# Mutating a nanobody against a cod CARD protein

A lysine sits in a loop of the target, just ahead of a helix lined with arginines. Nearby lie a glycine-rich turn and several acidic side chains. This site belongs to a CARD domain-containing protein from Atlantic cod, Gadus morhua, and the binder is a nanobody. All structures and binding effects here are computed, and none is measured.

Target sequence: MRRERMGVLPLRPLCLWNMAAGAKLRGELRRIRSEFVERVSGPVIKGLVDDLWQQKVFSTEEKDYVIEDQKSKADQARRLIDMVMGKGERASQAMIDSMKKRDEHLCSTLGLMSSLAGVGELLP

Starting nanobody: QVQLVESGGGLVQAGGSLRLSCAASGATIGNFDITWFRQAPGKEREFVAAVFVGLGGTTYLPSVKGRFTISRDNAKNTVYLQMSSLKPEDTAVYYCGGDDPSLPSPNDPFDYWGQGTQVTVSS

Backbone model:
Amino acid sequence: MRRERMGVLPLRPLCLWNMAAGAKLRGELRRIRSEFVERVSGPVIKGLVDDLWQQKVFSTEEKDYVIEDQKSKADQARRLIDMVMGKGERASQAMIDSMKKRDEHLCSTLGLMSSLAGVGELLP
Amino acid sequence: QVQLVESGGGLVQAGGSLRLSCAASGATIGNFDITWFRQAPGKEREFVAAVFVGLGGTTYLPSVKGRFTISRDNAKNTVYLQMSSLKPEDTAVYYCGGDDPSLPSPNDPFDYWGQGTQVTVSS
Repeated sequence: MRRERMGVLPLRPLCLWNMAAGAKLRGELRRIRSEFVERVSGPVIKGLVDDLWQQKVFSTEEKDYVIEDQKSKADQARRLIDMVMGKGERASQAMIDSMKKRDEHLCSTLGLMSSLAGVGELLP
Repeated sequence: QVQLVESGGGLVQAGGSLRLSCAASGATIGNFDITWFRQAPGKEREFVAAVFVGLGGTTYLPSVKGRFTISRDNAKNTVYLQMSSLKPEDTAVYYCGGDDPSLPSPNDPFDYWGQGTQVTVSS
């Protein structure tokens, strides 16, 4: 059975994608989304946003949108995780790395540390 | 073989409207998260809008929220970006990217994306 290459541009890097096989990090964020929104603290939200902004994952406009003062912490958490998931796998990786640094207990409770430690691919 | 093709770009005056299309072949677009990105010359690629599978909903770049609407039409196997109240700052090449949850994590932001469609907003 022949596989034809679709006209996808730009083409995926074959070696890197195959070597990075494992659960999609955006999928992991989707799985834990509702519990993240329920459990995350305000200070951790602000820390995550600051980290993503420093790494240029978030623009200043996006940072200000997430931490808008008149929104509940739950709404801020929803804005944060949804925007990260929309940005793709690299943004999702950056968020998970930041969560591990800032609130390792939350990551353990959500099941992220166990899953990522088992794969051994997450960079601190 | 999955292919995403963007269309609907063009030249429009400020305040005008355009609808971009992201049409899929070789797969059902409803199974993918779809994200629109844009890139202006000399600038970094910028997230614009995403629509997620299932109950995940949508999210937008704050500066386009209220002006742009992302939507699915599964009957046409297409995701749309309806753009209104266009500004010269919206001038860019617009790309749609697709992410299949069943595939391994890619090194790129998405599993598939197309060649882009040019949007030019004149004053």

Numbering is sequential along each chain, with no antibody scheme. Mutations always refer to the binder, and the starting design is the first running best.

## Round 1: L55I+P104E

Is there any binding benefit from L55I+P104E?

Prediction: Yes, a benefit.

The contacts do little to explain it. Position 55 in CDR2 has no steady contact as leucine or isoleucine. In CDR3, P104 brushes target G22 and K24, while glutamate brushes only G22. The pose shifts, and neither mutation can be credited alone. Both are carried forward.

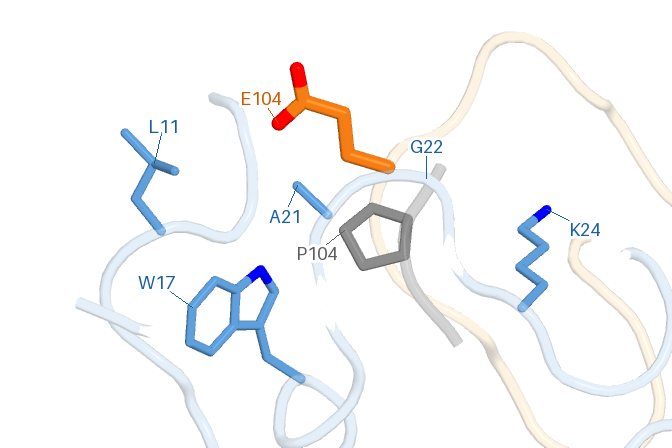
P104E near target G22 and K24, with the old side chain gray, the new one orange and target residues blue. Dashes in these pictures mark polar contacts in a single prediction; a bond that most other predictions lack is treated as absent in the text.

## Round 2: D99E+L103G

Should the D99E+L103G variant bind worse than the running best?

Prediction: Yes, far worse.

In CDR3, D99 forms a salt bridge with target K24 and rests against R26, while L103 grazes K24. The variant has no reliable pose. Glutamate keeps the charge but reaches farther, and glycine loosens the backbone, so either might unsettle the loop. The pair is dropped.

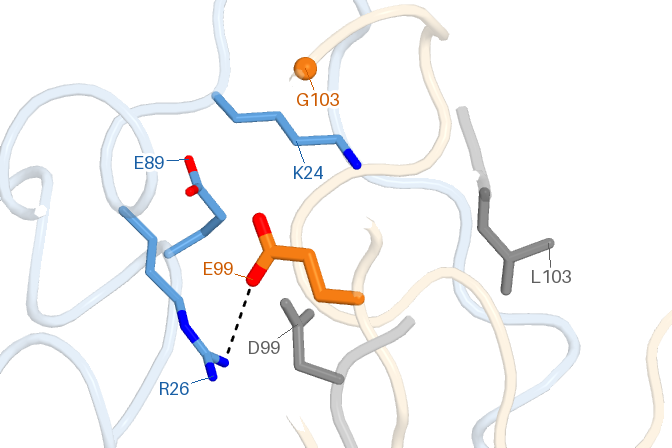
D99E+L103G with target K24, R26 and E89.

## Round 3: T59Y

Where does T59Y land relative to the running best?

Prediction: Far below it.

The small CDR2 threonine lies against target D82. With tyrosine there, no convincing complex emerges. A plausible reading is that the ring is too bulky to fit against this helix. Threonine stays.

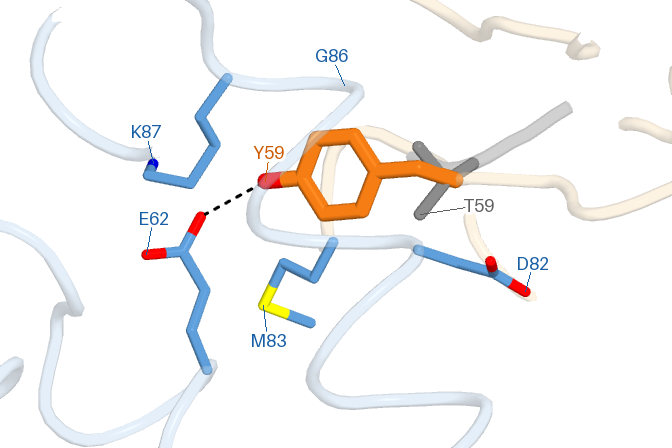
T59Y with target D82, M83 and G86.

## Round 4: N107V+Y112D

What would you expect N107V+Y112D to do to binding strength?

Prediction: Probably weaken it greatly.

These CDR3 residues contribute little directly: N107 only skims target E89, and Y112 has no lasting contact. Yet the variant cannot be placed with confidence. Lost contacts hardly account for that, though a change in loop shape might. Neither mutation is kept.

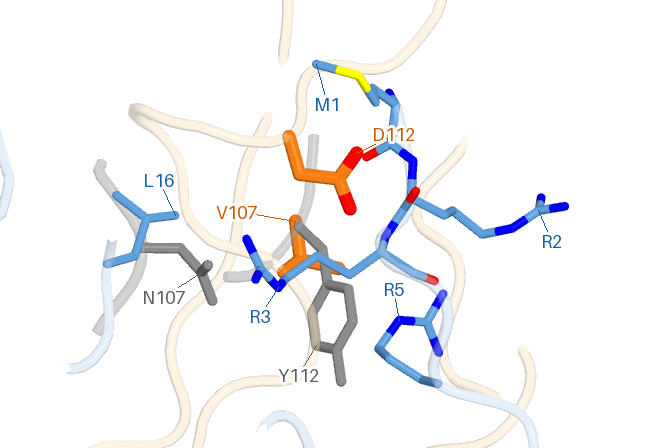
N107V+Y112D laid onto the earlier pose, with target R2, R3, R5 and L16.

## Round 5: D108N+D111R

Does the D108N+D111R variant bind less well than the running best?

Prediction: Yes, much less well.

Both CDR3 aspartates form salt bridges, D108 with target R90 and D111 with target K24. Afterward, N108 merely brushes target N18, and R111 hydrogen-bonds to it through the backbone. In the shifted pose, binder P106 and P109 leave target E89, while P101 and Y112 meet target R30 and R12, respectively. Removing negative charge opposite basic residues likely costs more than these new contacts return. The pair is rejected.

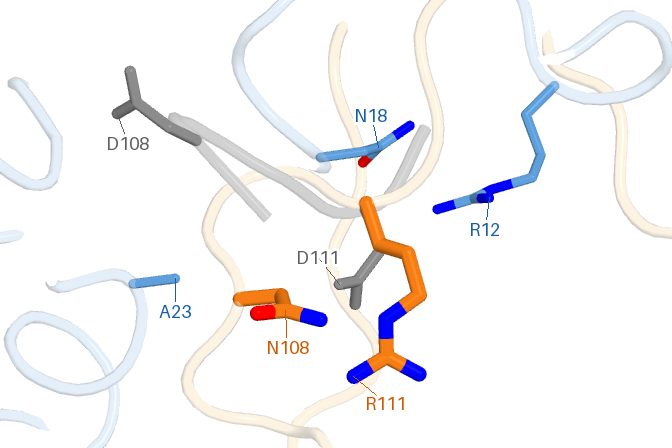
D108N+D111R with target R12, N18 and A23, the old binder laid onto the new pose.

## Round 6: F110Y

Does F110Y bring any binding benefit?

Prediction: None. It is a large liability.

F110 in CDR3 nestles against target R26 and G88. Tyrosine still lies on R26 and adds hydrogen bonds to it and to the backbone of target G86. But the pose moves: binder P106 loses target E89, D108 loses its bridge to R90, and framework E46 approaches the like-charged target E61. The hydroxyl seems to find partners at the expense of the wider fit, so phenylalanine stays.

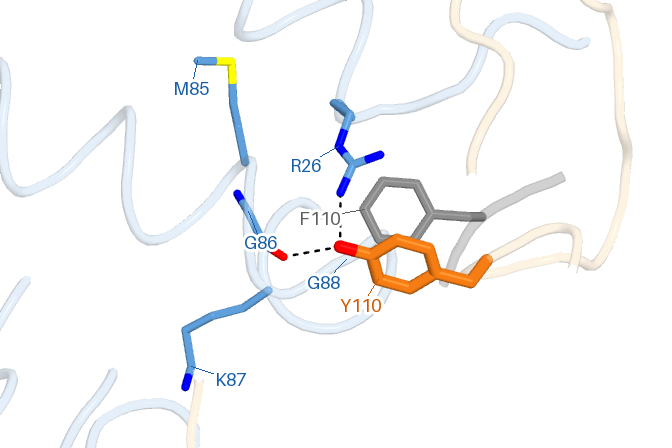
F110Y with target R26, G86 and G88.

## Round 7: P106S

Should we expect P106S to bind worse than the running best?

Prediction: Yes, by a wide margin.

This CDR3 proline sits against target K24 and E89, whereas serine only grazes R5 and E89. As the pose shifts, binder D100 loses its backbone hydrogen bond to K24, D108 loses its bridge to R90, and framework K65 leaves target Y65. Proline probably supplies both a packing surface and a stiff backbone, and it is retained.

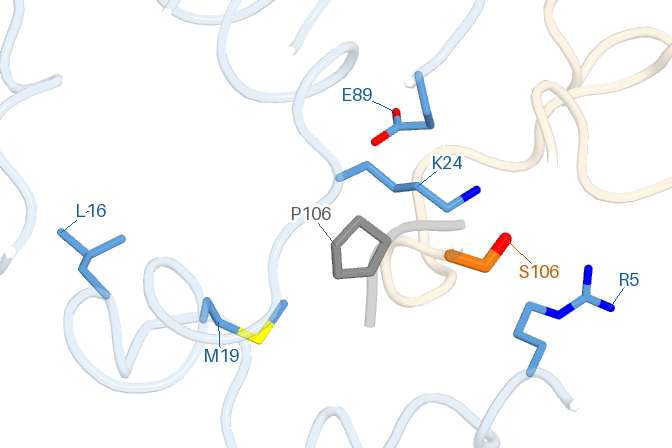
P106S with target R5, K24 and E89.

## Round 8: G56T+L103I

How does G56T+L103I compare with the running best?

Prediction: It lands above it.

Position 56 in CDR2 has no steady contact before or after. In CDR3, L103 only brushes target K24, while I103 makes a backbone hydrogen bond to it, as leucine did in the starting design. The branched isoleucine may hold the backbone in a suitable shape, though threonine's share is unknown. Both join the running best.

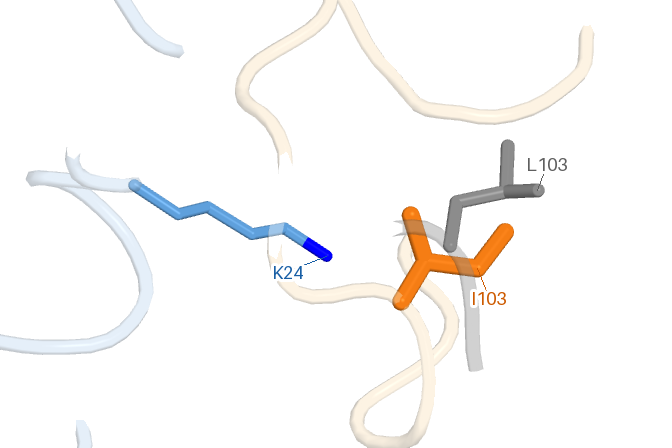
L103I beside target K24.

## Round 9: D33I

What, if anything, should D33I do to binding?

Prediction: Probably weaken it sharply.

D33 in CDR1 leans on target R26 and forms salt bridges with R26 and R30. With isoleucine, no dependable pose is found. A branched, oily side chain is probably a poor neighbor for these charged arginines. Aspartate stays.

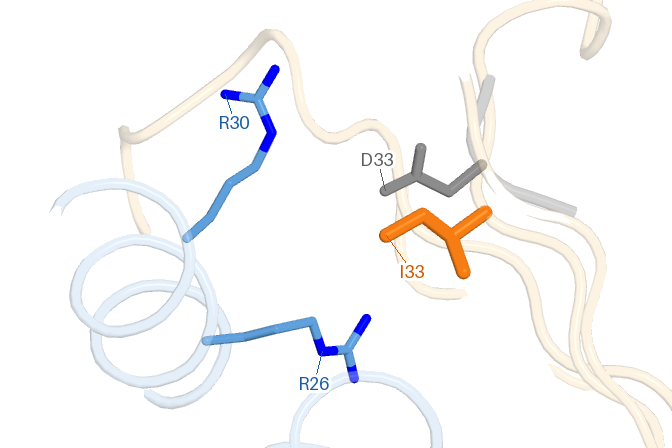
D33I with target R26 and R30.

## Round 10: F110M+D111E

Does the F110M+D111E variant bind the target less well?

Prediction: Yes, far less well.

F110's packing on target R26 and G88 disappears, as does D111's salt bridge to K24, and neither replacement keeps a steady contact. In the altered pose, binder P101 reaches target R30, but P106 leaves G22, A23 and E89. Both swaps preserve general chemistry, which suggests that shape or reach matters in this part of CDR3. Both are discarded.

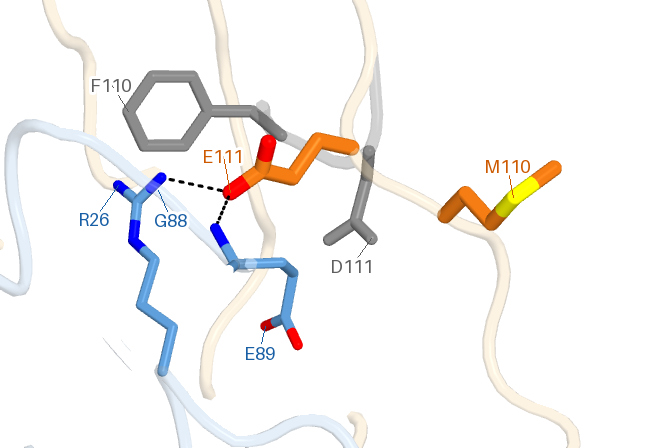
F110M+D111E with target R26, G88 and E89, the old binder laid onto the new pose.

## Round 11: G57P+N107G

Is anything gained in binding from G57P+N107G?

Prediction: No. It is a liability.

G57 in CDR2 has no steady contact, and proline just reaches target R33 and D82. Position 107 trades a faint touch on target E89 for one on N18, while framework P62 gains packing on target M83. These small changes leave the loss unexplained, although both mutations alter backbone freedom. The running best stands.

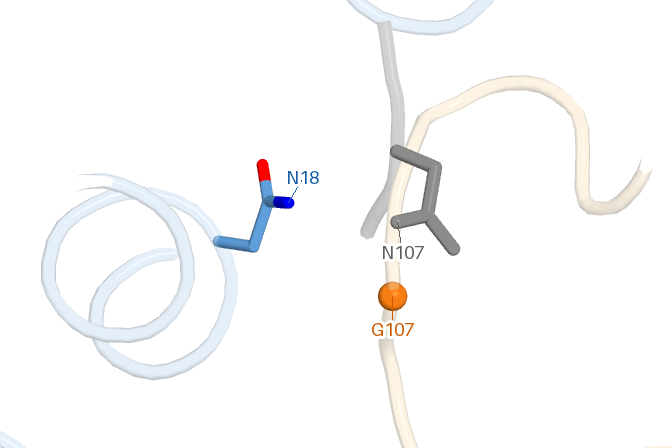
N107G near target N18, the old binder laid onto the new pose.

## Round 12: I103D+F110L

Should I103D+F110L bind worse than the running best?

Prediction: Yes, much worse.

D103 keeps the backbone hydrogen bond to target K24, but L110 only skims R26 and G86, where phenylalanine lay against R26 and G88. The binder shifts, bringing T35 onto target G86, F37 onto K87 and E46 near the like-charged E61. Binder P62 loses target E62, and P106 loses A23 and E89. The missing ring is a reasonable suspect, but this pair cannot isolate it. Neither mutation is kept.

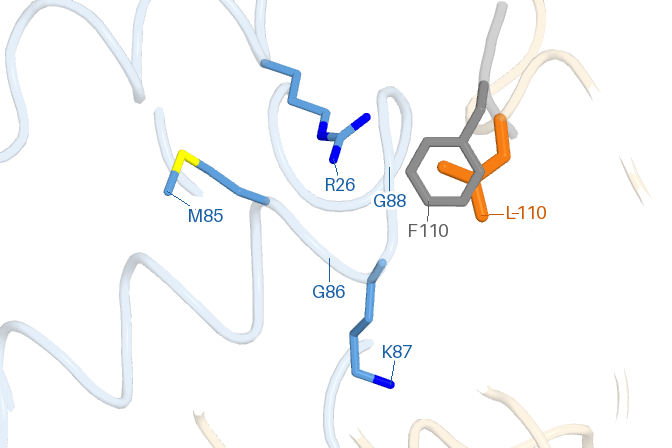
F110L with target R26, G86 and G88.

## Round 13: P109D

Where does P109D fall relative to the running best?

Prediction: Above it.

P109 in CDR3 makes only glancing contact with target G88 and E89. Aspartate packs against G88 and R90, forms a salt bridge with R90, and hydrogen-bonds to the backbone of E89 and R90. Its own backbone also bonds with that of E89. A short carboxylate suits the start of a helix, where backbone NH groups are exposed, which may explain the gain.

Elsewhere, binder F37 meets target K87, P106 leaves A23, and D99 nears the like-charged E89. P109D is carried forward.

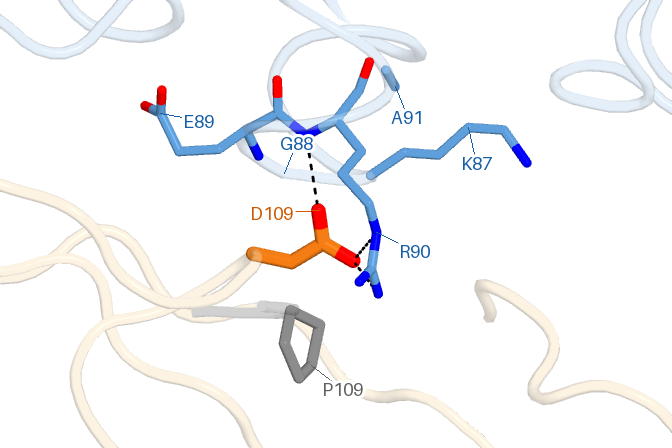
P109D with target G88, E89 and R90, the old binder laid onto the new pose.

## Round 14: D33S+D108T

What would you expect D33S+D108T to do to binding?

Prediction: Probably little or nothing.

S33 gives up the salt bridges to target R26 and R30 and only brushes R30. Position 108, by now just grazing target E89, does the same as threonine. In the shifted pose, binder D99 bridges to R30 and moves away from E89, and I55 packs on M85. These changes may offset the losses, which include V53's backbone bond to R30 and P106's packing on K24.

Position 33 thus appears to tolerate a small polar residue, at least in this pairing. The running best is unchanged.

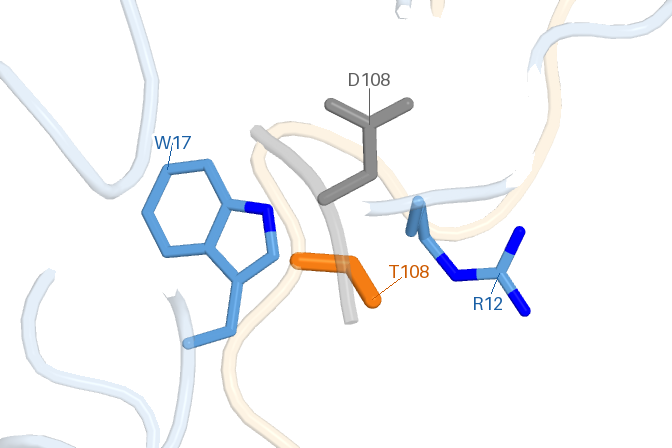
D108T with target R12 and W17, the old binder laid onto the new pose.

## Round 15: P101Y+D111L

Does the P101Y+D111L variant bind less well than the running best?

Prediction: Yes, less well.

In CDR3, P101 lightly touches target K24, while tyrosine lies against R30. Leucine at 111 cannot form the salt bridge to K24 and merely grazes it. The pose shifts, and binder D100 and I103 lose their hydrogen bond and packing with K24, respectively. The looser hold on this lysine probably outweighs the new ring contact, and the pair is dropped.

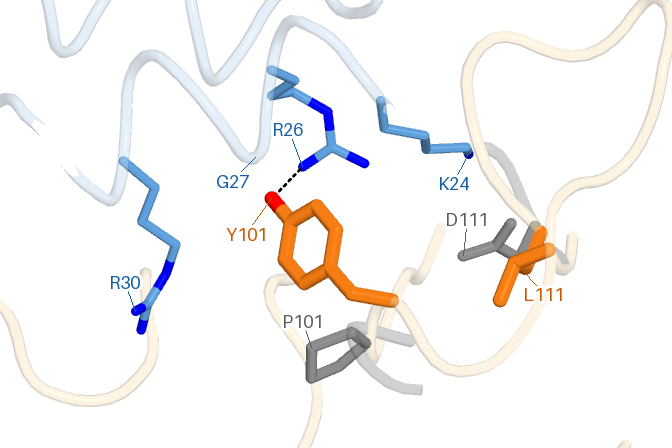
P101Y+D111L with target K24, R26 and R30, the old binder laid onto the new pose.

## What this target wants from a binder

The best design comes from round 13 and carries L55I+G56T+L103I+P104E+P109D. It is predicted to bind far better than the start, with a confidently modelled interface.

Final nanobody: QVQLVESGGGLVQAGGSLRLSCAASGATIGNFDITWFRQAPGKEREFVAAVFVGITGTTYLPSVKGRFTISRDNAKNTVYLQMSSLKPEDTAVYYCGGDDPSIESPNDDFDYWGQGTQVTVSS

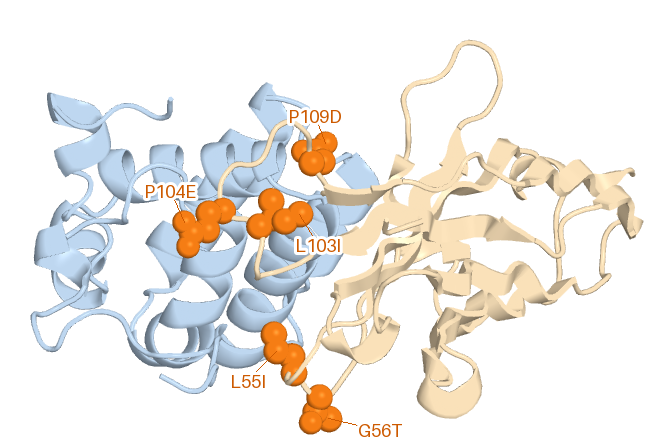
The final complex, with the target pale blue, the binder pale orange and side chains that differ from the start as orange spheres.

The predictions favor short acidic side chains facing the target's basic residues: binder D99 against K24 and R26, D111 against K24, and D109 against R90 and the backbone beside it. D33 pairs with target R26 and R30, though serine is tolerated there alongside D108T. The backbones of binder D100 and I103 also hold target K24.

They also favor close-fitting shapes: proline at binder 106 against target K24 and E89, phenylalanine at 110 against K87 and G88, and a small threonine at 59 against D82. Binder F37, F47 and F52, never mutated here, cover the surface around target M85, G86 and K87, while framework P62 and K65 rest on target Y65.

They disfavor isoleucine at binder 33, tyrosine at 59 or 110, and serine at 106. Every variant replacing D99 or D111 also fares worse, even with glutamate, although each carries a second mutation. Above all, they favor new contacts that leave CDR3's hold on target K24 and the stretch from G88 to R90 intact.